# Tuning an antibody Fv against a bacterial ABM domain protein

The target, a bacterial ABM domain-containing protein: MFRVIYEWRVPVDKMDEFQKVWRSTTDSIHHTVEGALGSFMLNSIEKPEKVLTIAKWRSRQDWELFWENSNPEKMQKMREIAERISVESFDEIEDRTKS

The starting antibody Fv: VH: QVQLVQSGAEVKKPGASVKVSCKASGYIKEMDAFHWVRQAPGQGLEWMGRIFFHNGRTKYAPRLQDRVTMTRDTSTSTVYMELSSLRSEDTAVYYCARGSLLLPRDDYWGQGTTVTVSS VL: DVVMTQSPLSLPVTLGQPASISCKSSQSFLDSDGGSFINWFQQRPGQSPRRLIYEVSRRDSGVPDRFSGSGSGTDFTLKISRVEAEDVGVYYCMQSLKNLWTFGQGTRLEIK

A model of the two together, with the target as the first chain:
């Protein structure tokens, strides 16, 4: 599995709005983009404006095509509320979490 | 920090080809795109196409698609634009520009390369 | 394909006065995309283009706050609140939808 971690700076008074927009954006991407398998969101306890969204993709190629084909436009409303600080991609080696 | 350094000025005859290089001196991130833009004397900016550095995939402006080829060399951090079957109207300054798909606040342009097509 | 139309094409301005440049797109950005892929460039004489604004209204690093961008749908505007002598040059709007760039014709800003 392929993972992408997006780091965001979200104003604290916009956090609820950001979550709503993220939920709508993630659902749209999951239903319309080949190989998109969803996302989850973390908000740092120690740095209240720091948010991570962690996406799951079937493959690196599916994620690359998403960006190349202007599918990042689906994330525009998130960018209107918050700043994307960094993006890093990962191969998932092993998941030993309980479901 | 990225700097884009382009190859020097070229003088060509009609019907020839030109190949302009653009070397990046800084770290190139995954999903960086390199665009080529030209500007004829006294004219506006014309987008020619772009190449993704990580996979070499290209898209070209339809007006130039039959004559333009873009390539990259990952070992030298260099992108190339080749324009064939040159005409006098191809006389222009040719710029390379780098943008990030992931972090669009980055904007880097080369110094430009003057290409003159004359008989 | 998308066409970006600027007006005016020539803009003489008195020093210290405001300036406004319009850019109209042949394709609406009102849907899911908005106008996040609208940029503004400045080209001073003899220099490479320099981006001033990206994503409609976000200023690039080092760009003075007298420059501002706005707009939505098909209509976008670059404003300079007080024109300075160093602002002379040609200004281009550009859309970057689907990683395909389309420039406007350019607006030449001159000091009267």
């Amino acid at each position: 599995m392929f993972r992408v971690i997006y780091e965001w700076r979200v104003p604290v008074d916009k956090m609820d709005e950001f979550q709503k927009v993220w939920r709508s954006t993630t659902d749209s991407i999951h239903h319309t983009v080949e190989g998109a398998l969803g996302s989850f969101m973390l908000n740092s306890i120690e740095k209240p404006e720091k948010v991570l969204t962690i996406a799951k993709w079937r493959s690196r190629q599916d994620w690359e095509l998403f960006w190349e084909n202007s599918n990042p436009e689906k994330m525009q409303k998130m960018r209107e509320i918050a700043e994307r600080i960094s993006v890093e991609s990962f191969d998932e080696i092993e998941d030993r979490t309980k479901s | 920090q990225v700097q884009l350094v382009q190859s020097g000025a070229e003088v060509k005859k009609p019907g020839a080809s030109v190949k302009v290089s653009c070397k990046a001196s800084g770290y190139i991130k995954e999903m960086d795109a390199f665009h080529w833009v030209r500007q004829a004397p006294g004219q506006g900016l014309e987008w020619m196409g772009r190449i993704f550095f990580h996979n070499g995939r290209t898209k070209y402006a339809p007006r130039l698609q039959d004559r333009v080829t873009m390539t990259r060399d990952t070992s030298t951090s260099t992108v190339y634009m080749e324009l064939s079957s040159l005409r006098s109207e191809d006389t222009a300054v040719y710029y390379c520009a780098r943008g990030s798909l992931l972090l669009p606040r980055d904007d880097y342009w080369g110094q430009g390369t003057t290409v003159t097509v004359s008989s | 394909d998308v066409v970006m139309t600027q007006s005016p094409l020539s803009l003489p301005v008195t020093l210290g006065q405001p300036a406004s440049i319009s850019c109209k797109s042949s394709q609406s950005f009102l849907d899911s995309d908005g106008g996040s892929f609208i940029n503004w460039f400045q080209q001073r004489p003899g220099q490479s283009p320099r981006r001033l604004i990206y994503e409609v209204s976000r200023r690039d690093s080092g760009v003075p706050d007298r420059f501002s961008g706005s707009g939505s749908g098909t209509d976008f505007t670059l404003k300079i609140s007080r024109v300075e002598a160093e602002d002379v040059g040609v200004y281009y709007c550009m859309q970057s939808l689907k990683n395909l760039w389309t420039f406007g014709q350019g607006t030449r800003l001159e000091i009267k």

The site spans a helix carrying W63, E64, W67 and E68, a loop around N71, a helical stretch with Q76 and R79, and a strand from R84 to S89. Binder residues are marked VH or VL and numbered sequentially along each chain; unmarked residues belong to the target.

Nothing here is measured in a lab: structures and outcomes alike are computed predictions. Each design builds on the reference, the best design so far.

## VL L97H

Problem: Which way, if any, does VL L97H move binding?

Solution: Predicted binding stays put. Neither leucine nor histidine holds a steady target contact at this CDR-L3 position, and the starting design remains the reference.

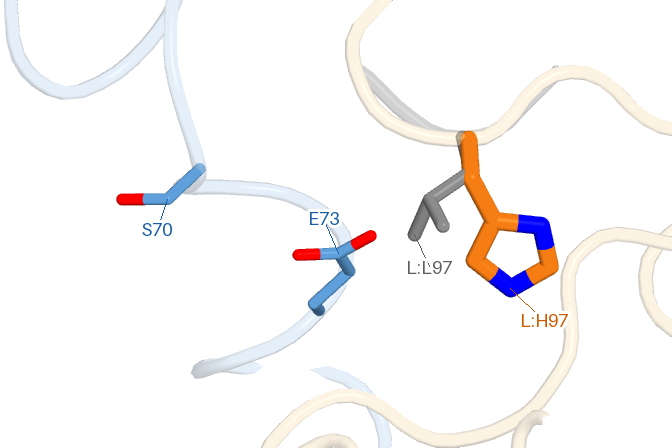
VL L97H near target S70 and E73, with the old side chain gray, the new one orange and target residues blue. Only one of the repeated predictions is pictured each time, with dashes for its possible hydrogen bonds; the text follows the consensus of the predictions, so the two can differ.

## VL G35I

Problem: Is VL G35I tolerated without loss of affinity?

Solution: Yes, with predicted affinity about the same. In CDR-L1, isoleucine rests against Q76, which glycine only grazes. Elsewhere, VH L103 gains V87 while VH P104 loses R79, perhaps an even trade. The reference stands.

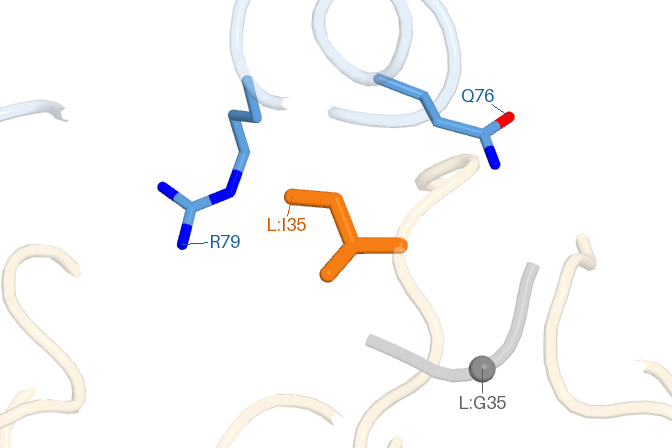
VL G35I with target Q76 and R79, the old binder overlaid on the new pose.

## VH L103Y + VL F37D + VL R58Y + VL L97H

Problem: Would you keep this design or drop it?

Solution: Keep it; predicted binding improves, making this the reference. In CDR-H3, VH L103 lies against R84 and S86, whereas tyrosine covers S86 and V87 and hydrogen-bonds to the V87 backbone, something a leucine side chain cannot do. VL H97 now meets N71 and hydrogen-bonds to it.

Meanwhile, VL F37D trades packing against P72 and E73 for glancing contact with P72 and Q76, and VL R58Y gives up a hydrogen bond to the R79 backbone. No single change can take the credit, and VL L97H alone is neutral.

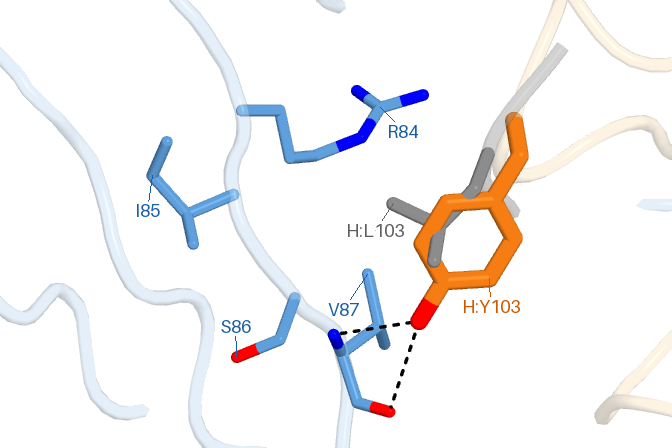
VH L103Y with target R84, I85, S86 and V87.

## VH M31K + VH R57T + VL S36Y + VL K98N

Problem: Which binds more strongly, this design or the reference?

Solution: The reference, by a wide predicted margin. There, VH M31 nestles against W63, E64 and E68, VH R57 forms salt bridges with those glutamates, VL S36 brushes Q76 and VL K98 meets N69. The variant cannot be placed reliably. Disrupted helix contacts are a plausible cause, but the changes are not separated here.

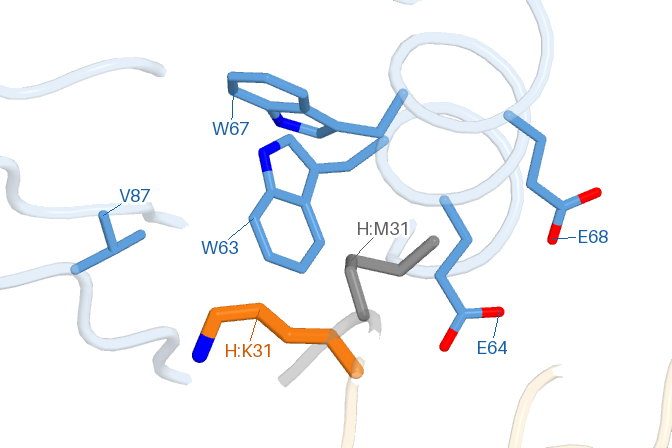
VH M31K overlaid on the earlier pose, with target W63, E64, W67, E68 and V87.

## VH F52Y

Problem: Does VH F52Y make this a weaker binder?

Solution: Not weaker, just equivalent in the prediction. Either ring sits against E68 from CDR-H2, and the added hydroxyl gains no new partner. Phenylalanine stays.

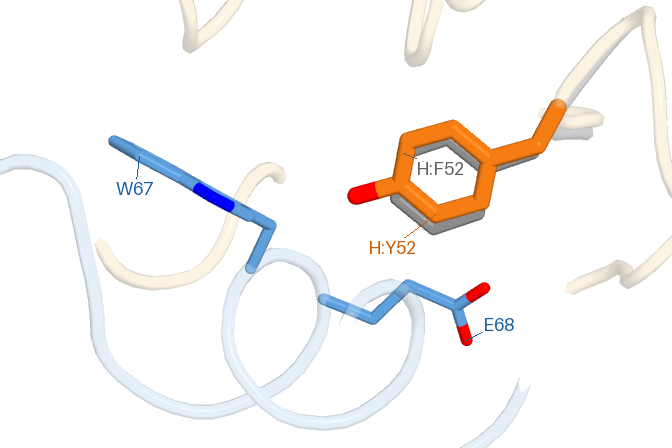
VH F52Y with target W67 and E68.

## VH L102Y

Problem: Does VH L102Y hurt binding?

Solution: Yes, predicted binding suffers badly. This CDR-H3 leucine fits among W63, W67 and V87 while its backbone hydrogen-bonds to R84. Tyrosine yields no trustworthy pose, possibly because its ring is too large for that hydrophobic space. Leucine stays.

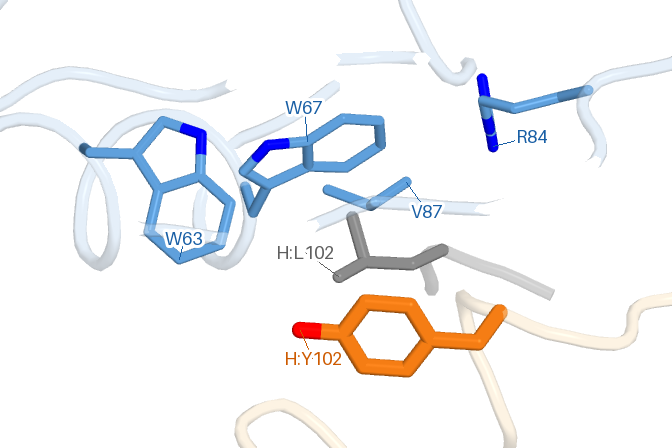
VH L102Y overlaid on the earlier pose, with target W63, W67, R84 and V87.

## VH F53L

Problem: In what direction, if any, does VH F53L move binding?

Solution: Sharply downward in the prediction, so it is discarded. This CDR-H2 phenylalanine has no steady target contact, yet the variant's placement becomes uncertain. Contacts do not explain this; the ring may support the loop's shape.

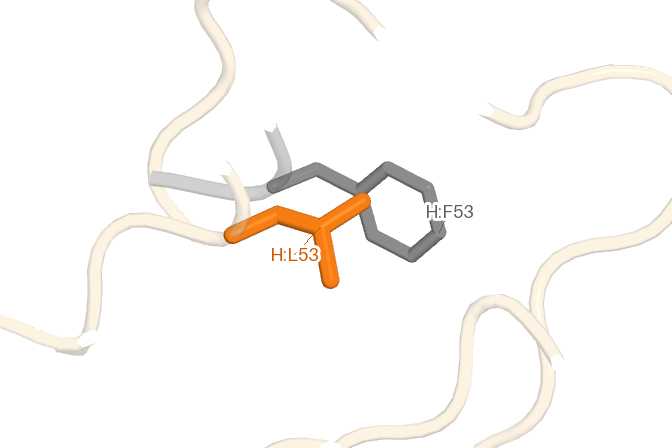
VH F53L, with no target residue close enough to draw.

## VH P104D

Problem: Is VH P104D tolerated without loss of affinity?

Solution: No, much predicted affinity is lost, and proline stays. In CDR-H3 it leans on R79. Aspartate could in principle pair with that arginine, but no dependable pose emerges. The ring's packing or rigidity may matter more than charge.

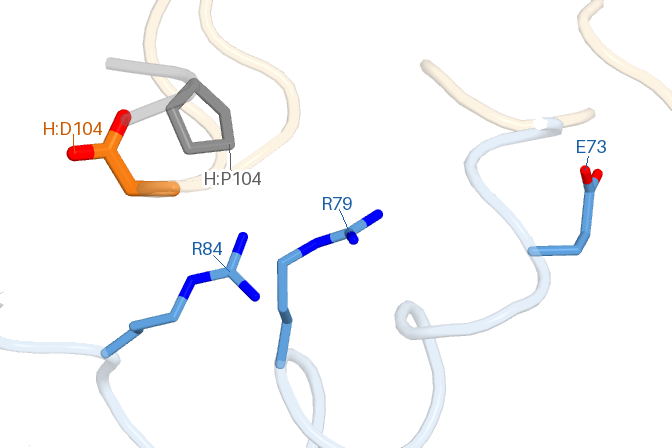
VH P104D with target E73, R79 and R84.

## VH R50S + VH L102D + VH R105K + VL F29P

Problem: Is this a design to keep or to drop?

Solution: Drop it; predicted binding suffers. VH L102D retains W67 and forms a salt bridge with R84, but leaves W63 and V87. The other changes remove faint contacts with E68, E83, N71 and P72.

The pose shifts: VH K59 gains hydrogen bonds to E68 and N69, while VH Y103 loses its hold on S86 and V87. Aspartate probably suits the hydrophobic patch poorly, though its effect is not isolated.

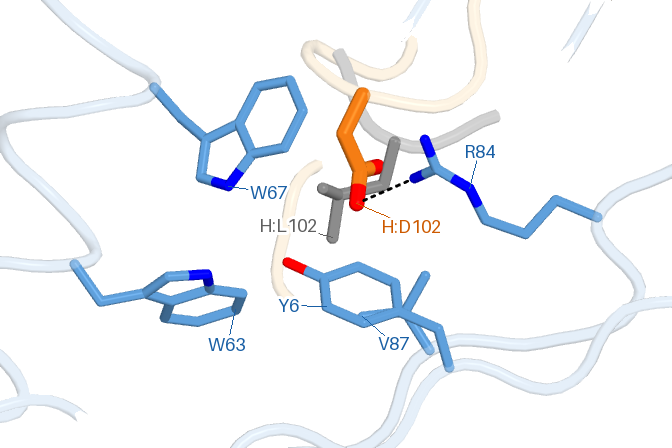
VH L102D with target Y6, W63, W67, R84 and V87.

## VH M31R

Problem: How does VH M31R rank against the reference?

Solution: The reference is predicted to bind far more strongly. Its CDR-H1 methionine lies against W63, E64 and E68, while arginine gives no reliable pose. Despite the nearby acids, this spot seems to prefer an uncharged side chain.

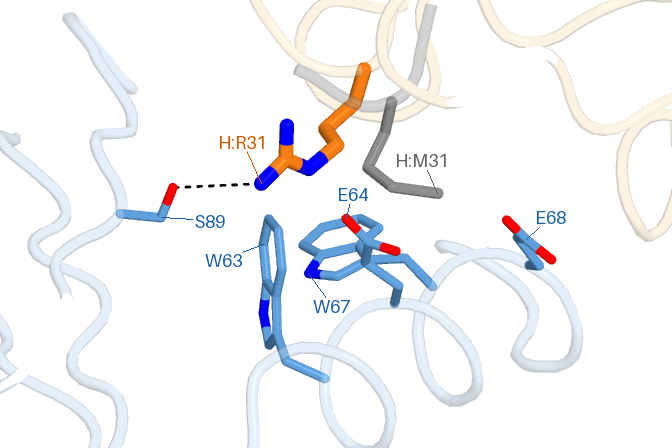
VH M31R with target W63, E64, W67, E68 and S89.

## VH P104G

Problem: Might VH P104G weaken the binder?

Solution: Yes, it is predicted to be much weaker, and is dropped. Glycine has no side chain to replace proline against R79, and the complex cannot be modelled with confidence. Like aspartate, it frees the backbone, again suggesting that the ring matters.

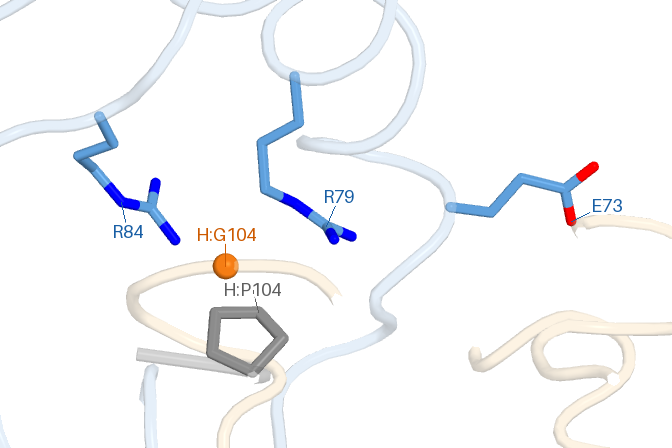
VH P104G with target E73, R79 and R84.

## VH N55S

Problem: Does VH N55S hurt binding?

Solution: No, it is predicted to help, and becomes the reference. In CDR-H2, asparagine hydrogen-bonds to E64 and E68; the smaller serine keeps only the E68 bond. Across the interface, VL H97 and VL K98 gain hydrogen bonds to the N71 backbone. A shorter side chain may let the Fv settle better against that loop.

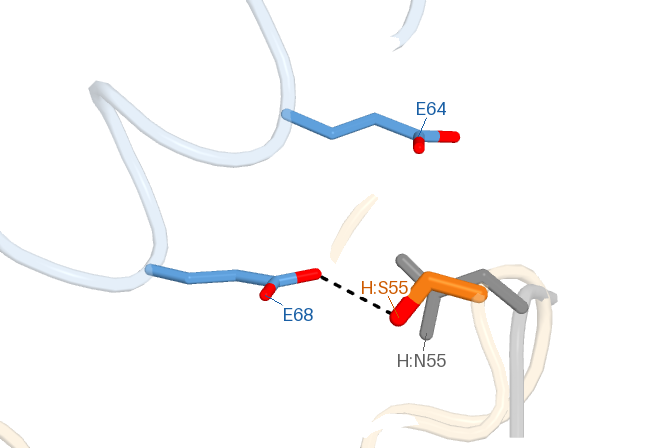
VH N55S with target E64 and E68.

## VH E30R + VH M31L + VH H54R + VH Y103I

Problem: Which way, if any, do these changes move binding?

Solution: Steeply downward in the prediction, so none is kept. VH E30R loses a salt bridge with R60 and a hydrogen bond to S89, placing positive charge beside R60 even as it pairs with E64. VH Y103I exchanges S86 packing and the V87 backbone bond for contact with R84.

VH M31L keeps most of its helix packing, and VH H54R has no steady contact before or after. Repulsion and lost strand bonds are likely contributors, but cannot be disentangled.

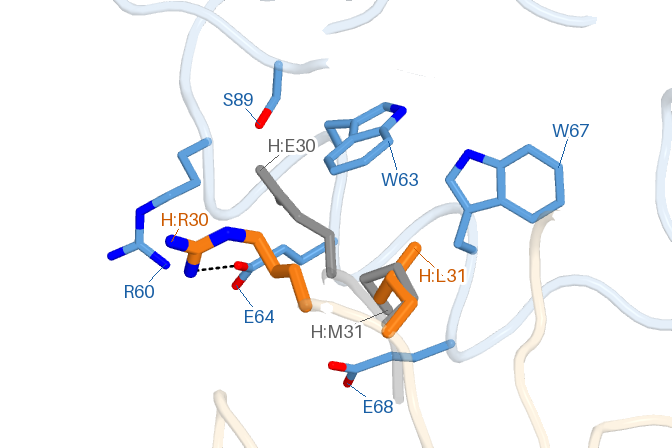
VH M31L + VH E30R with target R60, W63, E64, W67, E68 and S89.

## VH M31K

Problem: Is VH M31K tolerated on its own?

Solution: No, predicted affinity falls a long way. Methionine, which stays, spans W63, E64, W67 and E68, while lysine leaves the pose unresolved. As with arginine, the cost may come from burying a charge against the tryptophans.

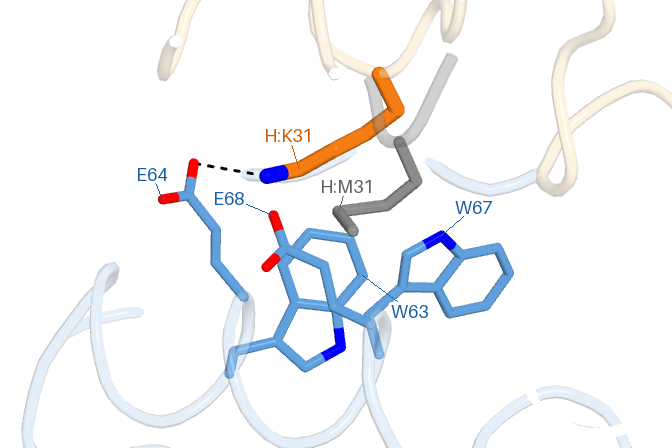
VH M31K with target W63, E64, W67 and E68.

## VL E55S

Problem: Would you keep VL E55S or drop it?

Solution: Drop it; modelled binding weakens. This CDR-L2 glutamate forms a salt bridge with R79 despite sitting near the like-charged E73. Serine merely skims E73 and Q76, and backbone hydrogen bonds from VL G35 to Q76 and VL S96 to N71 disappear. The salt bridge appears worth the nearby repulsion.

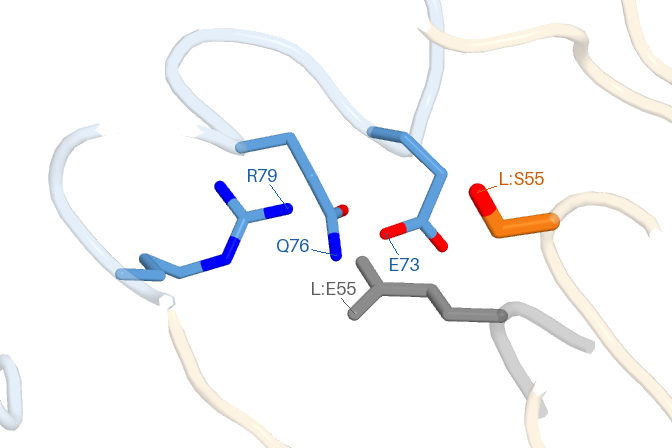
VL E55S with target E73, Q76 and R79.

## VH D107Y

Problem: Which binds more strongly, VH D107Y or the reference?

Solution: The variant is predicted to be stronger and is carried forward. Neither residue at this CDR-H3 position steadily touches the target, and the VL G35 bond to Q76 is lost, so contacts do not explain the gain. An indirect effect on loop shape is possible.

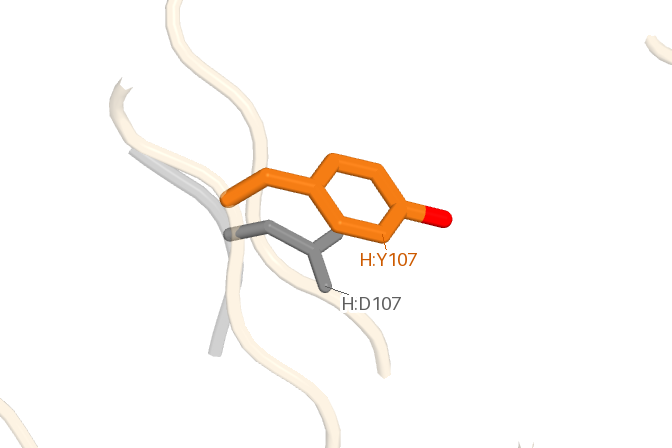
VH D107Y, with no target residue close enough to draw.

## The final design

The best design carries VH N55S + VH L103Y + VH D107Y + VL F37D + VL R58Y + VL L97H. It is predicted to bind far better than the start, with a confidently modelled interface.

Its sequence: VH: QVQLVQSGAEVKKPGASVKVSCKASGYIKEMDAFHWVRQAPGQGLEWMGRIFFHSGRTKYAPRLQDRVTMTRDTSTSTVYMELSSLRSEDTAVYYCARGSLLYPRDYYWGQGTTVTVSS VL: DVVMTQSPLSLPVTLGQPASISCKSSQSFLDSDGGSDINWFQQRPGQSPRRLIYEVSYRDSGVPDRFSGSGSGTDFTLKISRVEAEDVGVYYCMQSHKNLWTFGQGTRLEIK

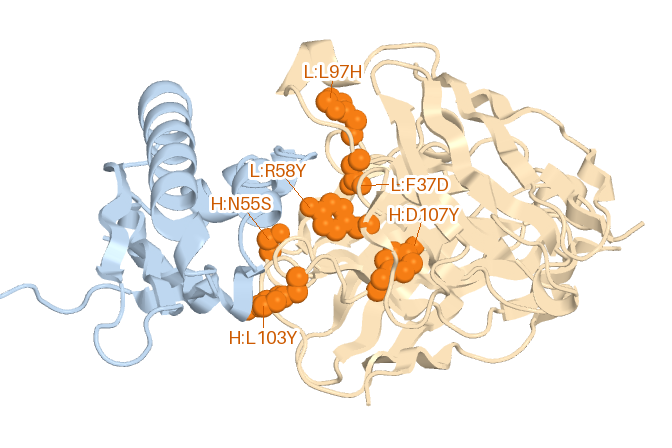
The final complex, with the target pale blue, the binder pale orange and side chains that differ from the start as orange spheres.

## What this target wants from a binder

The predictions favor a nonpolar centre around W63 and W67, supplied by VH M31, VH L101 and VH L102. Beside it, they favor tyrosine at VH 103, reaching the V87 backbone, and proline at VH 104 against R79.

Around that centre, the preferred design matches charges: VH E30 with R60, VH R57 with E64 and E68, VL E55 with R79, and VL D33 with K74. E68 also takes a small polar serine at VH 55 and either phenylalanine or tyrosine at VH 52. VL D37 and VL residues 96 to 98 hydrogen-bond to N71.

The predictions argue against positive charge at VH 31, a bulky ring at VH 102, replacing VH P104 or removing the VL E55 acid. Aspartate at VH 102 and arginine at VH 30 are suspect too, though seen only in combinations. Finally, positions without steady contacts still count: the predictions favor phenylalanine at VH 53 and tyrosine at VH 107.